Client: The target is an FG-GAP repeat protein from Streptomyces: MYPGRTLHLESVRAGGGSSGRGGDGVINDFDKDGYGDIAIGTHKADNYTGRVCVWYGSASGPDRSARFTQATTGIADTPEADDAFGSSVSSGDINGDGYRDLAIGVDGEKLGNSPYAGGVEILYGSASGLSGKGSQWFTRSSPGVPGYPAEDDAFGGTVRLRDTDRDGKSDLYVTGNYSSVLLRGSAAGVTVQRAMTVDGDIIPGMLQ

The starting nanobody, numbered sequentially along its chain, is: EVQLVESGGGLVQAGGSLRLSCVASGIDDSDGQMAWYRQPPGNERDWVATIFRDAADYADSVKGRFTVSRDNAKNTLYLQMNSLEPEDTATYYCWDNGYRIWGQGTLVTVSS

Backbone model:
């Protein structure tokens, strides 16, 4: 708030999320200015349509903010009740460019005749911070994503960005009620190449 | 009106080259993610290549033979395909991830 005061958010680490839940808020450097930025998902906002708010840090504390919803230019789909945009959030560097990126669960998303089938939105960092431009959207209907859309799958219920193969690019874990999926990070963003179904037990152990 | 239109497909001998174009109209996605997919006869649509900002990524089966690029002034995505093999026979589709639209596709047939 005041110049010279530090916000003590040390219990929330990049990619780890607050309180070990990883989905409600993250601290990372989305615009690469060397100050921590905060992204918080509020999936119950606007009749469970959901939103993600970002506060960008500076030398004098947080000094600008952005709000993202499914109505934001470049972000997928129409905001509807129960979509729960921001039901889970995680941050990491997916494309290896040094800007931290944000994965956003949308576990209430309806796909065709399958309510609560779910989806995941990816926002990429840049010198201007996070933006809907150049974002990616994944569902079970996306080519190369394992599985198929099903009622109550809630794909995107938990999202995690971790560099699982030590290539310097965060990979994306996405839970669903029927199976979980690993998608790879690449220089061009999240790729479906070598996508795989993962055991739910693996996700907790891989958060270390 | 928002659309993607592919062109440049055709019949080519194995070992030959083709360049595919995808012209985007009604959108400006110069910094966005665009991709090429292909659907071999009787098969599902497979990812081929993606471009995002200044970076590109490729499926292992085409790496070293195909090059994706774009000309932002012309709002056009390209796929240069060299050393074509019969297994490259497919309908090729342009995909814009930001606007979530497909083109109509262009058929490539590689004969032995």
């Amino acid at each position: 708030m005041y110049p010279g005061r530090t916000l003590h958010l040390e219990s929330v680490r990049a990619g780890g999320g607050s309180s070990g839940r990883g989905g409600d808020g993250v601290i990372n450097d989305f615009d690469k200015d060397g100050y921590g930025d905060i992204a918080i998902g509020t999936h119950k906002a606007d009749n469970y349509t959901g939103r993600v708010c970002v506060w960008y840090g500076s030398a004098s504390g947080p000094d600008r903010s952005a709000r993202f919803t499914q109505a934001t230019t470049g972000i997928a789909d129409t905001p509807e009740a129960d979509d729960a945009f921001g039901s889970s959030v995680s941050s990491g560097d997916i494309n290896g460019d040094g800007y931290r990126d944000l994965a956003i669960g949308v576990d209430g998303e309806k796909l065709g005749n399958s309510p609560y089938a779910g989806g995941v939105e990816i926002l990429y960092g840049s010198a201007s911070g996070l933006s809907g431009k150049g974002s990616q959207w994944f569902t079970r209907s996306s080519p190369g994503v394992p599985g198929y859309p099903a009622e109550d799958d809630a794909f995107g219920g938990t999202v995690r960005l971790r560099d699982t193969d030590r290539d310097g690019k965060s990979d994306l874990y996405v839970t669903g009620n029927y199976s979980s999926v690993l998608l790879r990070g690449s220089a061009a963003g999240v790729t479906v190449q070598r996508a795989m179904t993962v055991d739910g037990d693996i996700i907790p152990g891989m958060l270390q | 009106e928002v659309q993607l239109v592919e062109s440049g497909g055709g019949l080519v001998q194995a070992g030959g080259s083709l360049r595919l174009s995808c012209v985007a109209s009604g959108i400006d996605d110069s910094d966005g993610q665009m991709a090429w997919y292909r659907q071999p006869p009787g098969n599902e649509r497979d990812w081929v290549a993606t471009i995002f900002r200044d970076a590109a990524d490729y499926a292992d089966s085409v790496k070293g033979r195909f090059t994706v690029s774009r000309d932002n002034a012309k709002n056009t995505l390209y796929l240069q395909m060299n050393s074509l093999e019969p297994e490259d026979t497919a309908t090729y589709y342009c995909w814009d991830n930001g606007y979530r639209i497909w083109g109509q596709g262009t058929l490539v047939t590689v004969s032995s």

Consultant: Every structure and binding outcome discussed here is a computational prediction, not a measurement.

Client: Does R53A impair binding to the target?

Consultant: Yes, predicted binding is badly impaired. Arg53, in the binder's CDR2, forms a salt bridge with target Asp97 and a hydrogen bond to the backbone of target Gly125. Alanine's side chain can do neither, which may be why no reliable complex emerges. The starting design remains the incumbent.

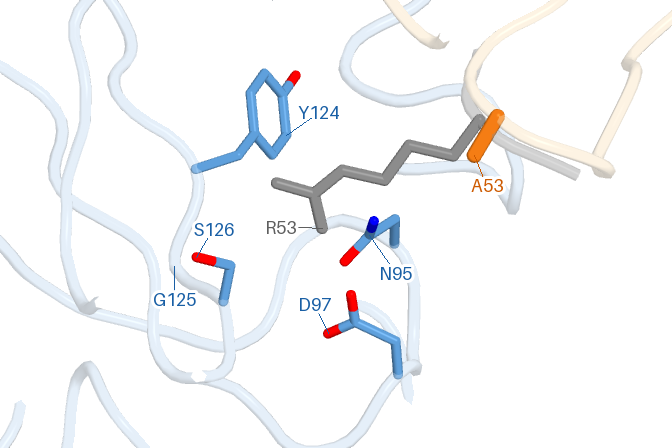
R53A overlaid on the earlier pose, with the old side chain gray, the new one orange, and target residues including Asp97 and Gly125 blue. Each close-up shows one of several predicted models, with close polar atoms joined by dashes; the discussion ignores those that don't recur across predictions.

Client: Give me a call on F52W with R100S: keep, cut, or indifferent?

Consultant: Keep both; predicted binding improves. Like Phe52, the binder's Trp52 rests against target Tyr124 and Ala188, but its larger ring also reaches Asn95 and Gly189 and hydrogen-bonds to the Gly134 backbone. In CDR3, Arg100 lies against target Ala76 and Trp137, whereas Ser100 only grazes Trp137. The binder shifts, and its Arg53 loses the salt bridge. Tryptophan plausibly helps, but neither change is tested alone.

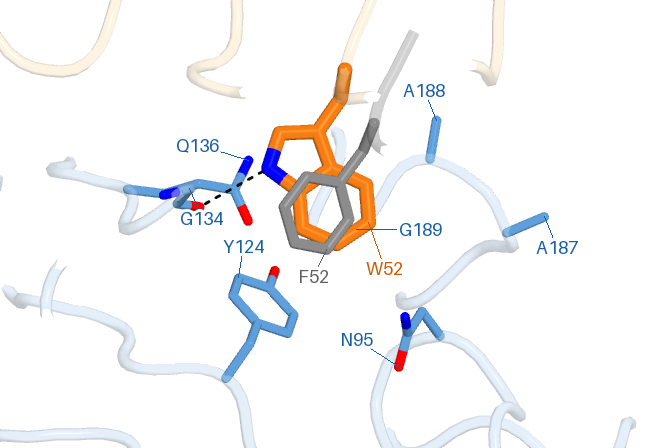
F52W beside target Asn95, Tyr124, Gly134 and Ala188.

Client: What do R53K and N97H together do to affinity?

Consultant: They lower predicted affinity sharply. The incumbent's Arg53 only skims the target, while its Asn97, in CDR3, sits against target Gln136 and hydrogen-bonds to the Trp137 backbone. Lysine keeps the charge, and histidine may fit that strand poorly, but without a dependable pose the blame is unclear.

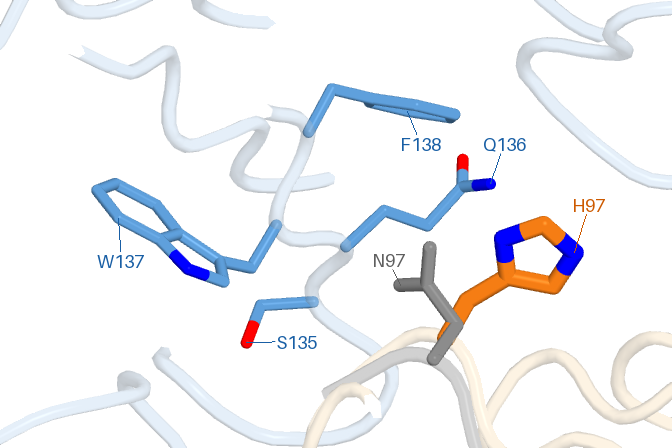
N97H near target Gln136 and Trp137.

Client: Is W95F with N97H tolerated without loss of affinity?

Consultant: No, a large loss is predicted, again with no convincing placement. Phenylalanine shrinks the ring that binder Trp95 lays on target Pro143. Replacing binder Asn97 is common to this design and the previous one, which makes it a suspect without proving it responsible.

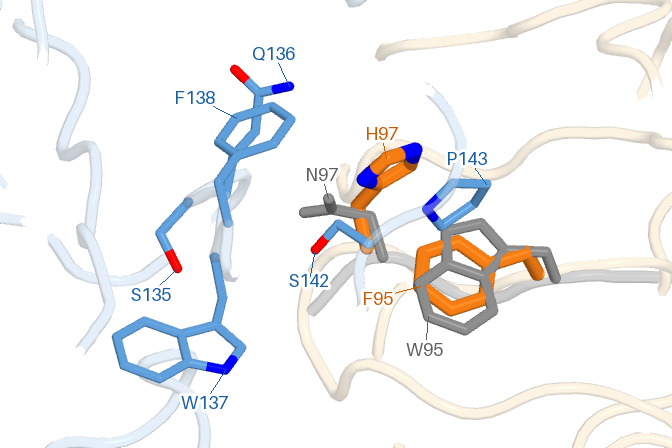
W95F and N97H with target Gln136, Trp137 and Pro143.

Client: Does D31F with D54G impair binding?

Consultant: Yes, modelled binding suffers greatly. In CDR1, Phe31 still touches target Lys133 but cannot make the salt bridge that Asp31 does. Binder position 54 has no lasting contact either way. Losing the charge pairing could matter, as could a glycine loosening CDR2.

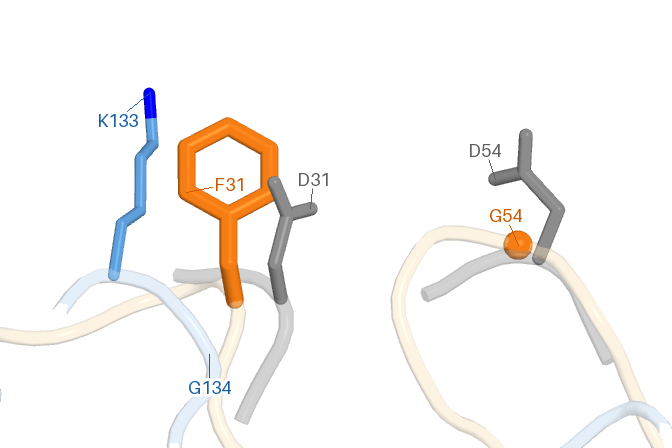
D31F and D54G with target Lys133 and Gly134.

Client: Keep, cut, or indifferent on S30P with Y99H?

Consultant: Keep; computed binding improves, making this the incumbent. Neither position holds a steady target contact before or after, so their contacts don't explain the gain. Nearby, binder Asp29 now meets target Lys133 and hydrogen-bonds to the Gly134 backbone. Proline might steady CDR1, though the two changes cannot be separated.

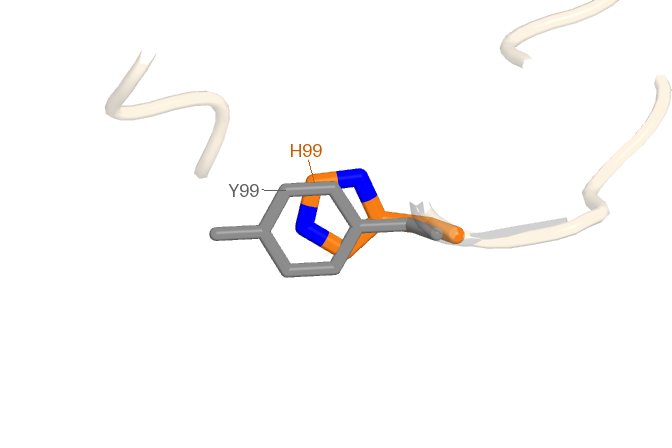
Y99H, with no target residue close enough to draw.

Client: What does D29E do to affinity?

Consultant: It lowers predicted affinity. The binder's Glu29 touches target Gly74, giving up aspartate's contact with target Lys133 and its bond to the Gly134 backbone. The charge is unchanged, so the extra length is the likely problem.

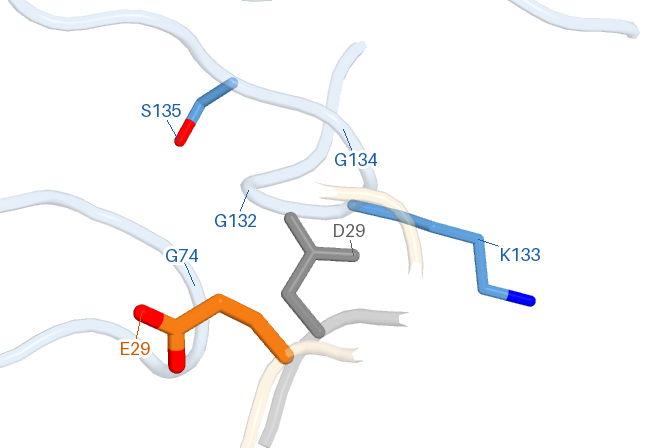
D29E among target Gly74, Lys133 and Gly134.

Client: Is G98K tolerated without loss of affinity?

Consultant: Yes, and predicted affinity even improves, so it joins the incumbent. Gly98 in CDR3 only brushes target Ala76 and Trp137. Lysine stretches along target Gly74, Ala76 and Ser135, hydrogen-bonding to Ser135 and the backbones of Gly74 and Gly132. A long chain tipped with an amine seems well suited to these loops and their carbonyl oxygens. Binder Gln33 also regains a hydrogen bond to target Gln136.

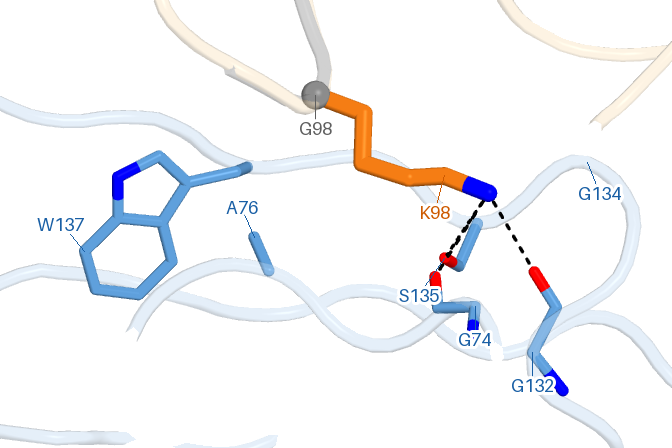
G98K with target Gly74, Ala76, Gly132 and Ser135.

Client: Does G32S with K98Y impair binding?

Consultant: Yes, severely, in the prediction. Binder Tyr98 lies along target Gly74, Ile75 and Ala76 and bonds to the Ile75 backbone, but lysine's hydrogen bonds are gone. So is the salt bridge from binder Arg53 to target Asp97, which the incumbent has recovered. These losses may explain the drop, though binder Ser32, grazing target Gly134 just as glycine does, could contribute.

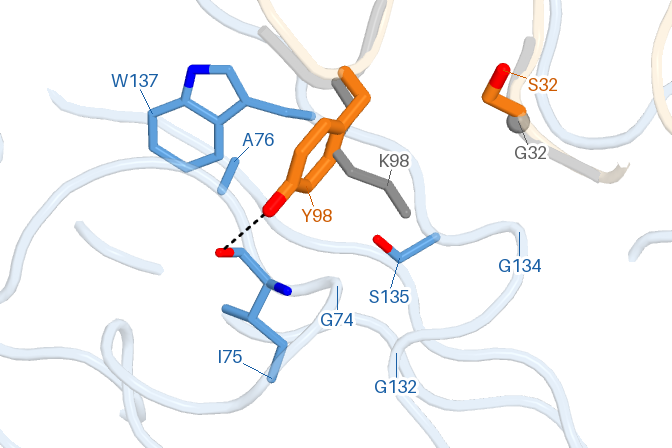
G32S and K98Y near target Gly74, Ile75, Ala76 and Gly134.

Client: What's your call on N97M with K98L?

Consultant: Cut; predicted binding is far worse, and no trustworthy pose appears. Both new side chains are nonpolar, so they presumably cannot replace the binder's hydrogen bonds from Asn97 to the target's strand and from Lys98 to its loops.

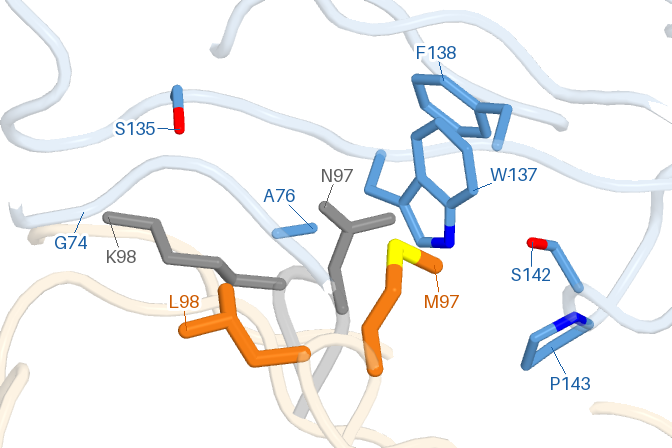
N97M and K98L with target Gly74, Ser135 and Trp137.

Client: What do D29G and S100Y do to affinity?

Consultant: Computed affinity falls steeply. Binder Tyr100 adds contacts, lying against target Trp137, Thr139 and Ser141 and hydrogen-bonding to Thr139 and Ser142. But binder Gly29 lets go of target Lys133 and Gly134, and the binder also loses its Arg53 salt bridge and its Lys98 bond to target Ser135. The new contacts apparently don't repay those losses.

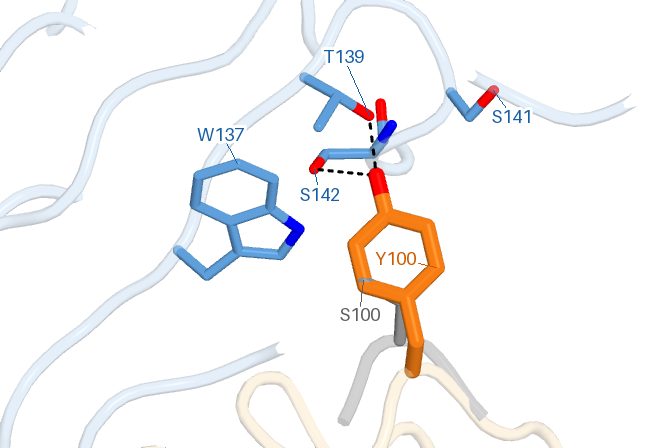
S100Y beside target Trp137, Thr139, Ser141 and Ser142.

Client: Is G32L with N97T tolerated?

Consultant: No, modelled affinity is much lower. Binder Thr97 touches target Phe138 instead of Gln136 and lacks asparagine's bond to the target's Trp137 backbone. Binder Leu32 loses glycine's faint contact with target Gly134. Threonine may be too short for that bond, or leucine may distort CDR1.

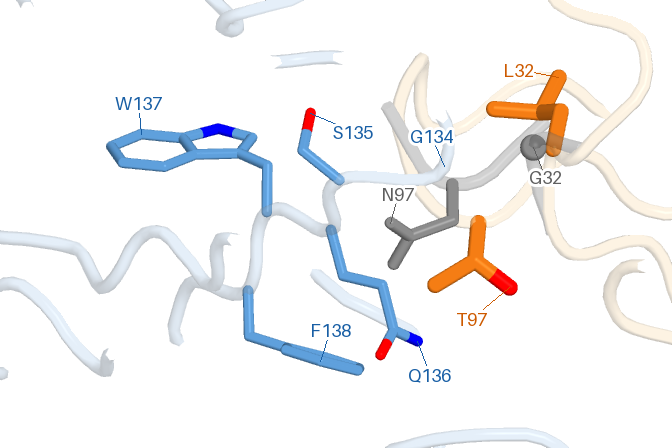
G32L and N97T with target Gly134, Gln136, Trp137 and Phe138.

Client: Does R53E with S100L impair binding?

Consultant: Yes, binding is expected to be far weaker. Binder Glu53 pairs with target Lys133, abandoning arginine's partner, target Asp97. Binder Leu100 settles against target Trp137 and Ser142, while binder Trp52 loses touch with target Gly189. Reversing the charge near an aspartate is a plausible cause, but leucine may share the blame.

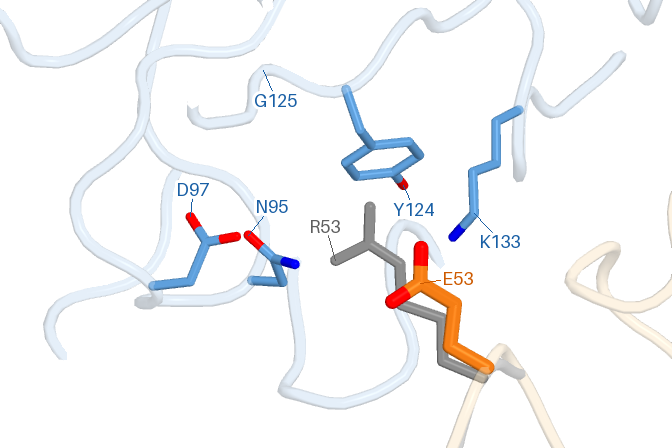
R53E near target Asp97, Tyr124 and Lys133.

Client: Give me a call on K98D.

Consultant: Cut; predicted binding worsens. Aspartate gives up lysine's hydrogen bonds and puts a negative charge near target Glu121, which probably repels it. Binder Gln33 also loses its bond to target Gln136. The binder's Asp28 and Asp29 find new contacts, evidently too little to compensate.

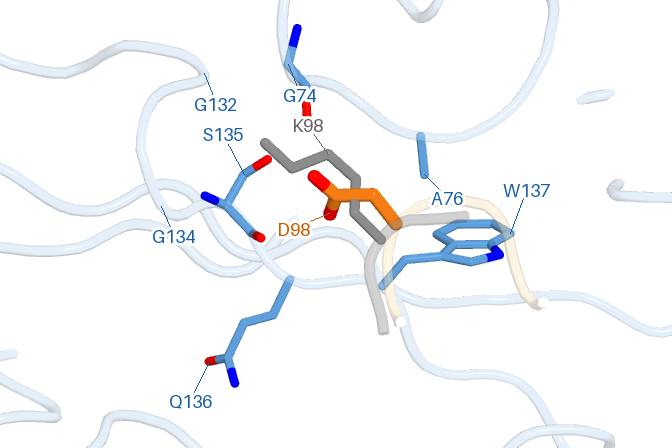
K98D among target Gly74, Gly132 and Ser135.

Client: What do D29T and Q33A do to affinity?

Consultant: They lower modelled affinity. In CDR1, Thr29 loses aspartate's hold on target Lys133 and Gly134, and Ala33 cannot make glutamine's hydrogen bonds to target Gln136 and the Val190 backbone. Binder Asp31 takes over the bond to target Gly134, seemingly without making up the difference. Either change could be responsible.

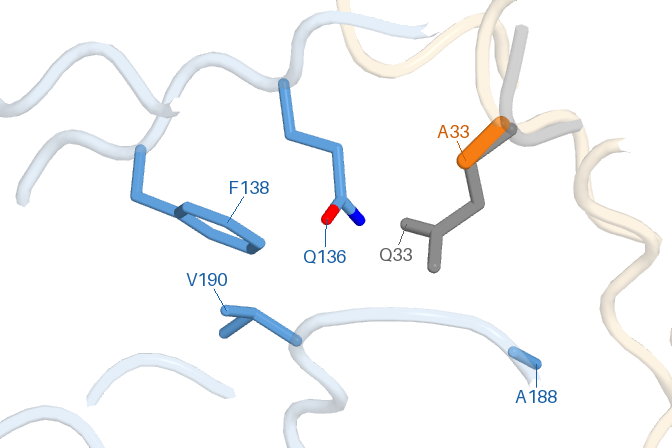
Q33A with target Gln136 and Val190.

Client: Is W95M tolerated without loss of affinity?

Consultant: No, predicted affinity drops. The binder's Trp95 rests on target Pro143, which methionine hardly reaches. A broad aromatic face probably suits the proline ring better than a flexible chain does.

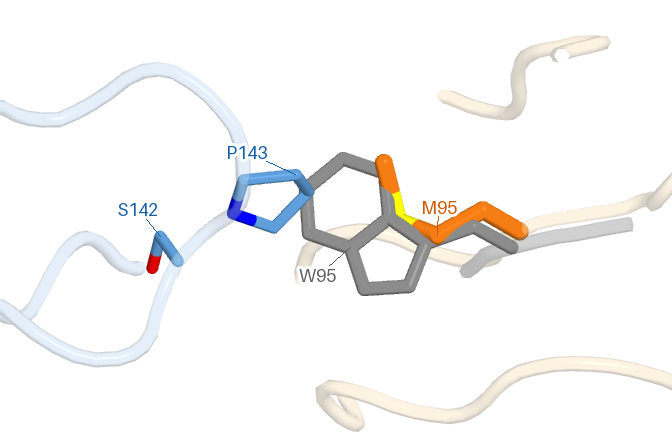
W95M beside target Ser142 and Pro143.

Client: Which design is best overall?

Consultant: The one carrying S30P, F52W, G98K, Y99H and R100S. It is predicted to bind far better than the start, with a confidently modelled interface: EVQLVESGGGLVQAGGSLRLSCVASGIDDPDGQMAWYRQPPGNERDWVATIWRDAADYADSVKGRFTVSRDNAKNTLYLQMNSLEPEDTATYYCWDNKHSIWGQGTLVTVSS

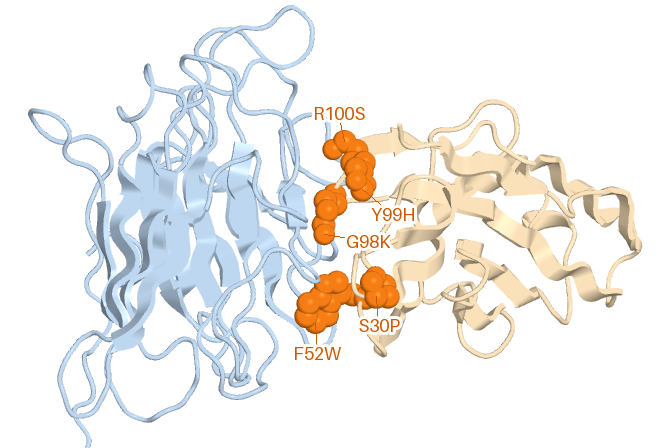
The whole final complex, target pale blue and binder pale orange, with side chains that differ from the start as orange spheres.

Client: So what does this target want from a binder?

Consultant: The predictions favor hydrogen bonds to the target's exposed backbone, supported by aromatic packing. The clearest evidence comes from single changes to the binder. Position 98 wants lysine's long reach to target Gly74, Gly132 and Ser135. Position 29 wants a short aspartate beside target Lys133 and Gly134, position 95 a tryptophan on target Pro143, and position 53 an arginine facing target Asp97.

Paired changes suggest, less firmly, tryptophan at binder position 52 against target Tyr124 and Ala188, the binder's Gln33 and Asn97 amides along target Gln136 and Trp137, and binder Asp31 near target Lys133.

In the binder, the predictions argue against negative charge at 98 and probably 53, lengthening Asp29, shrinking Trp95, and trading these polar side chains for nonpolar ones. Extra contacts from bulk at 100 do not appear to make up for disturbing them.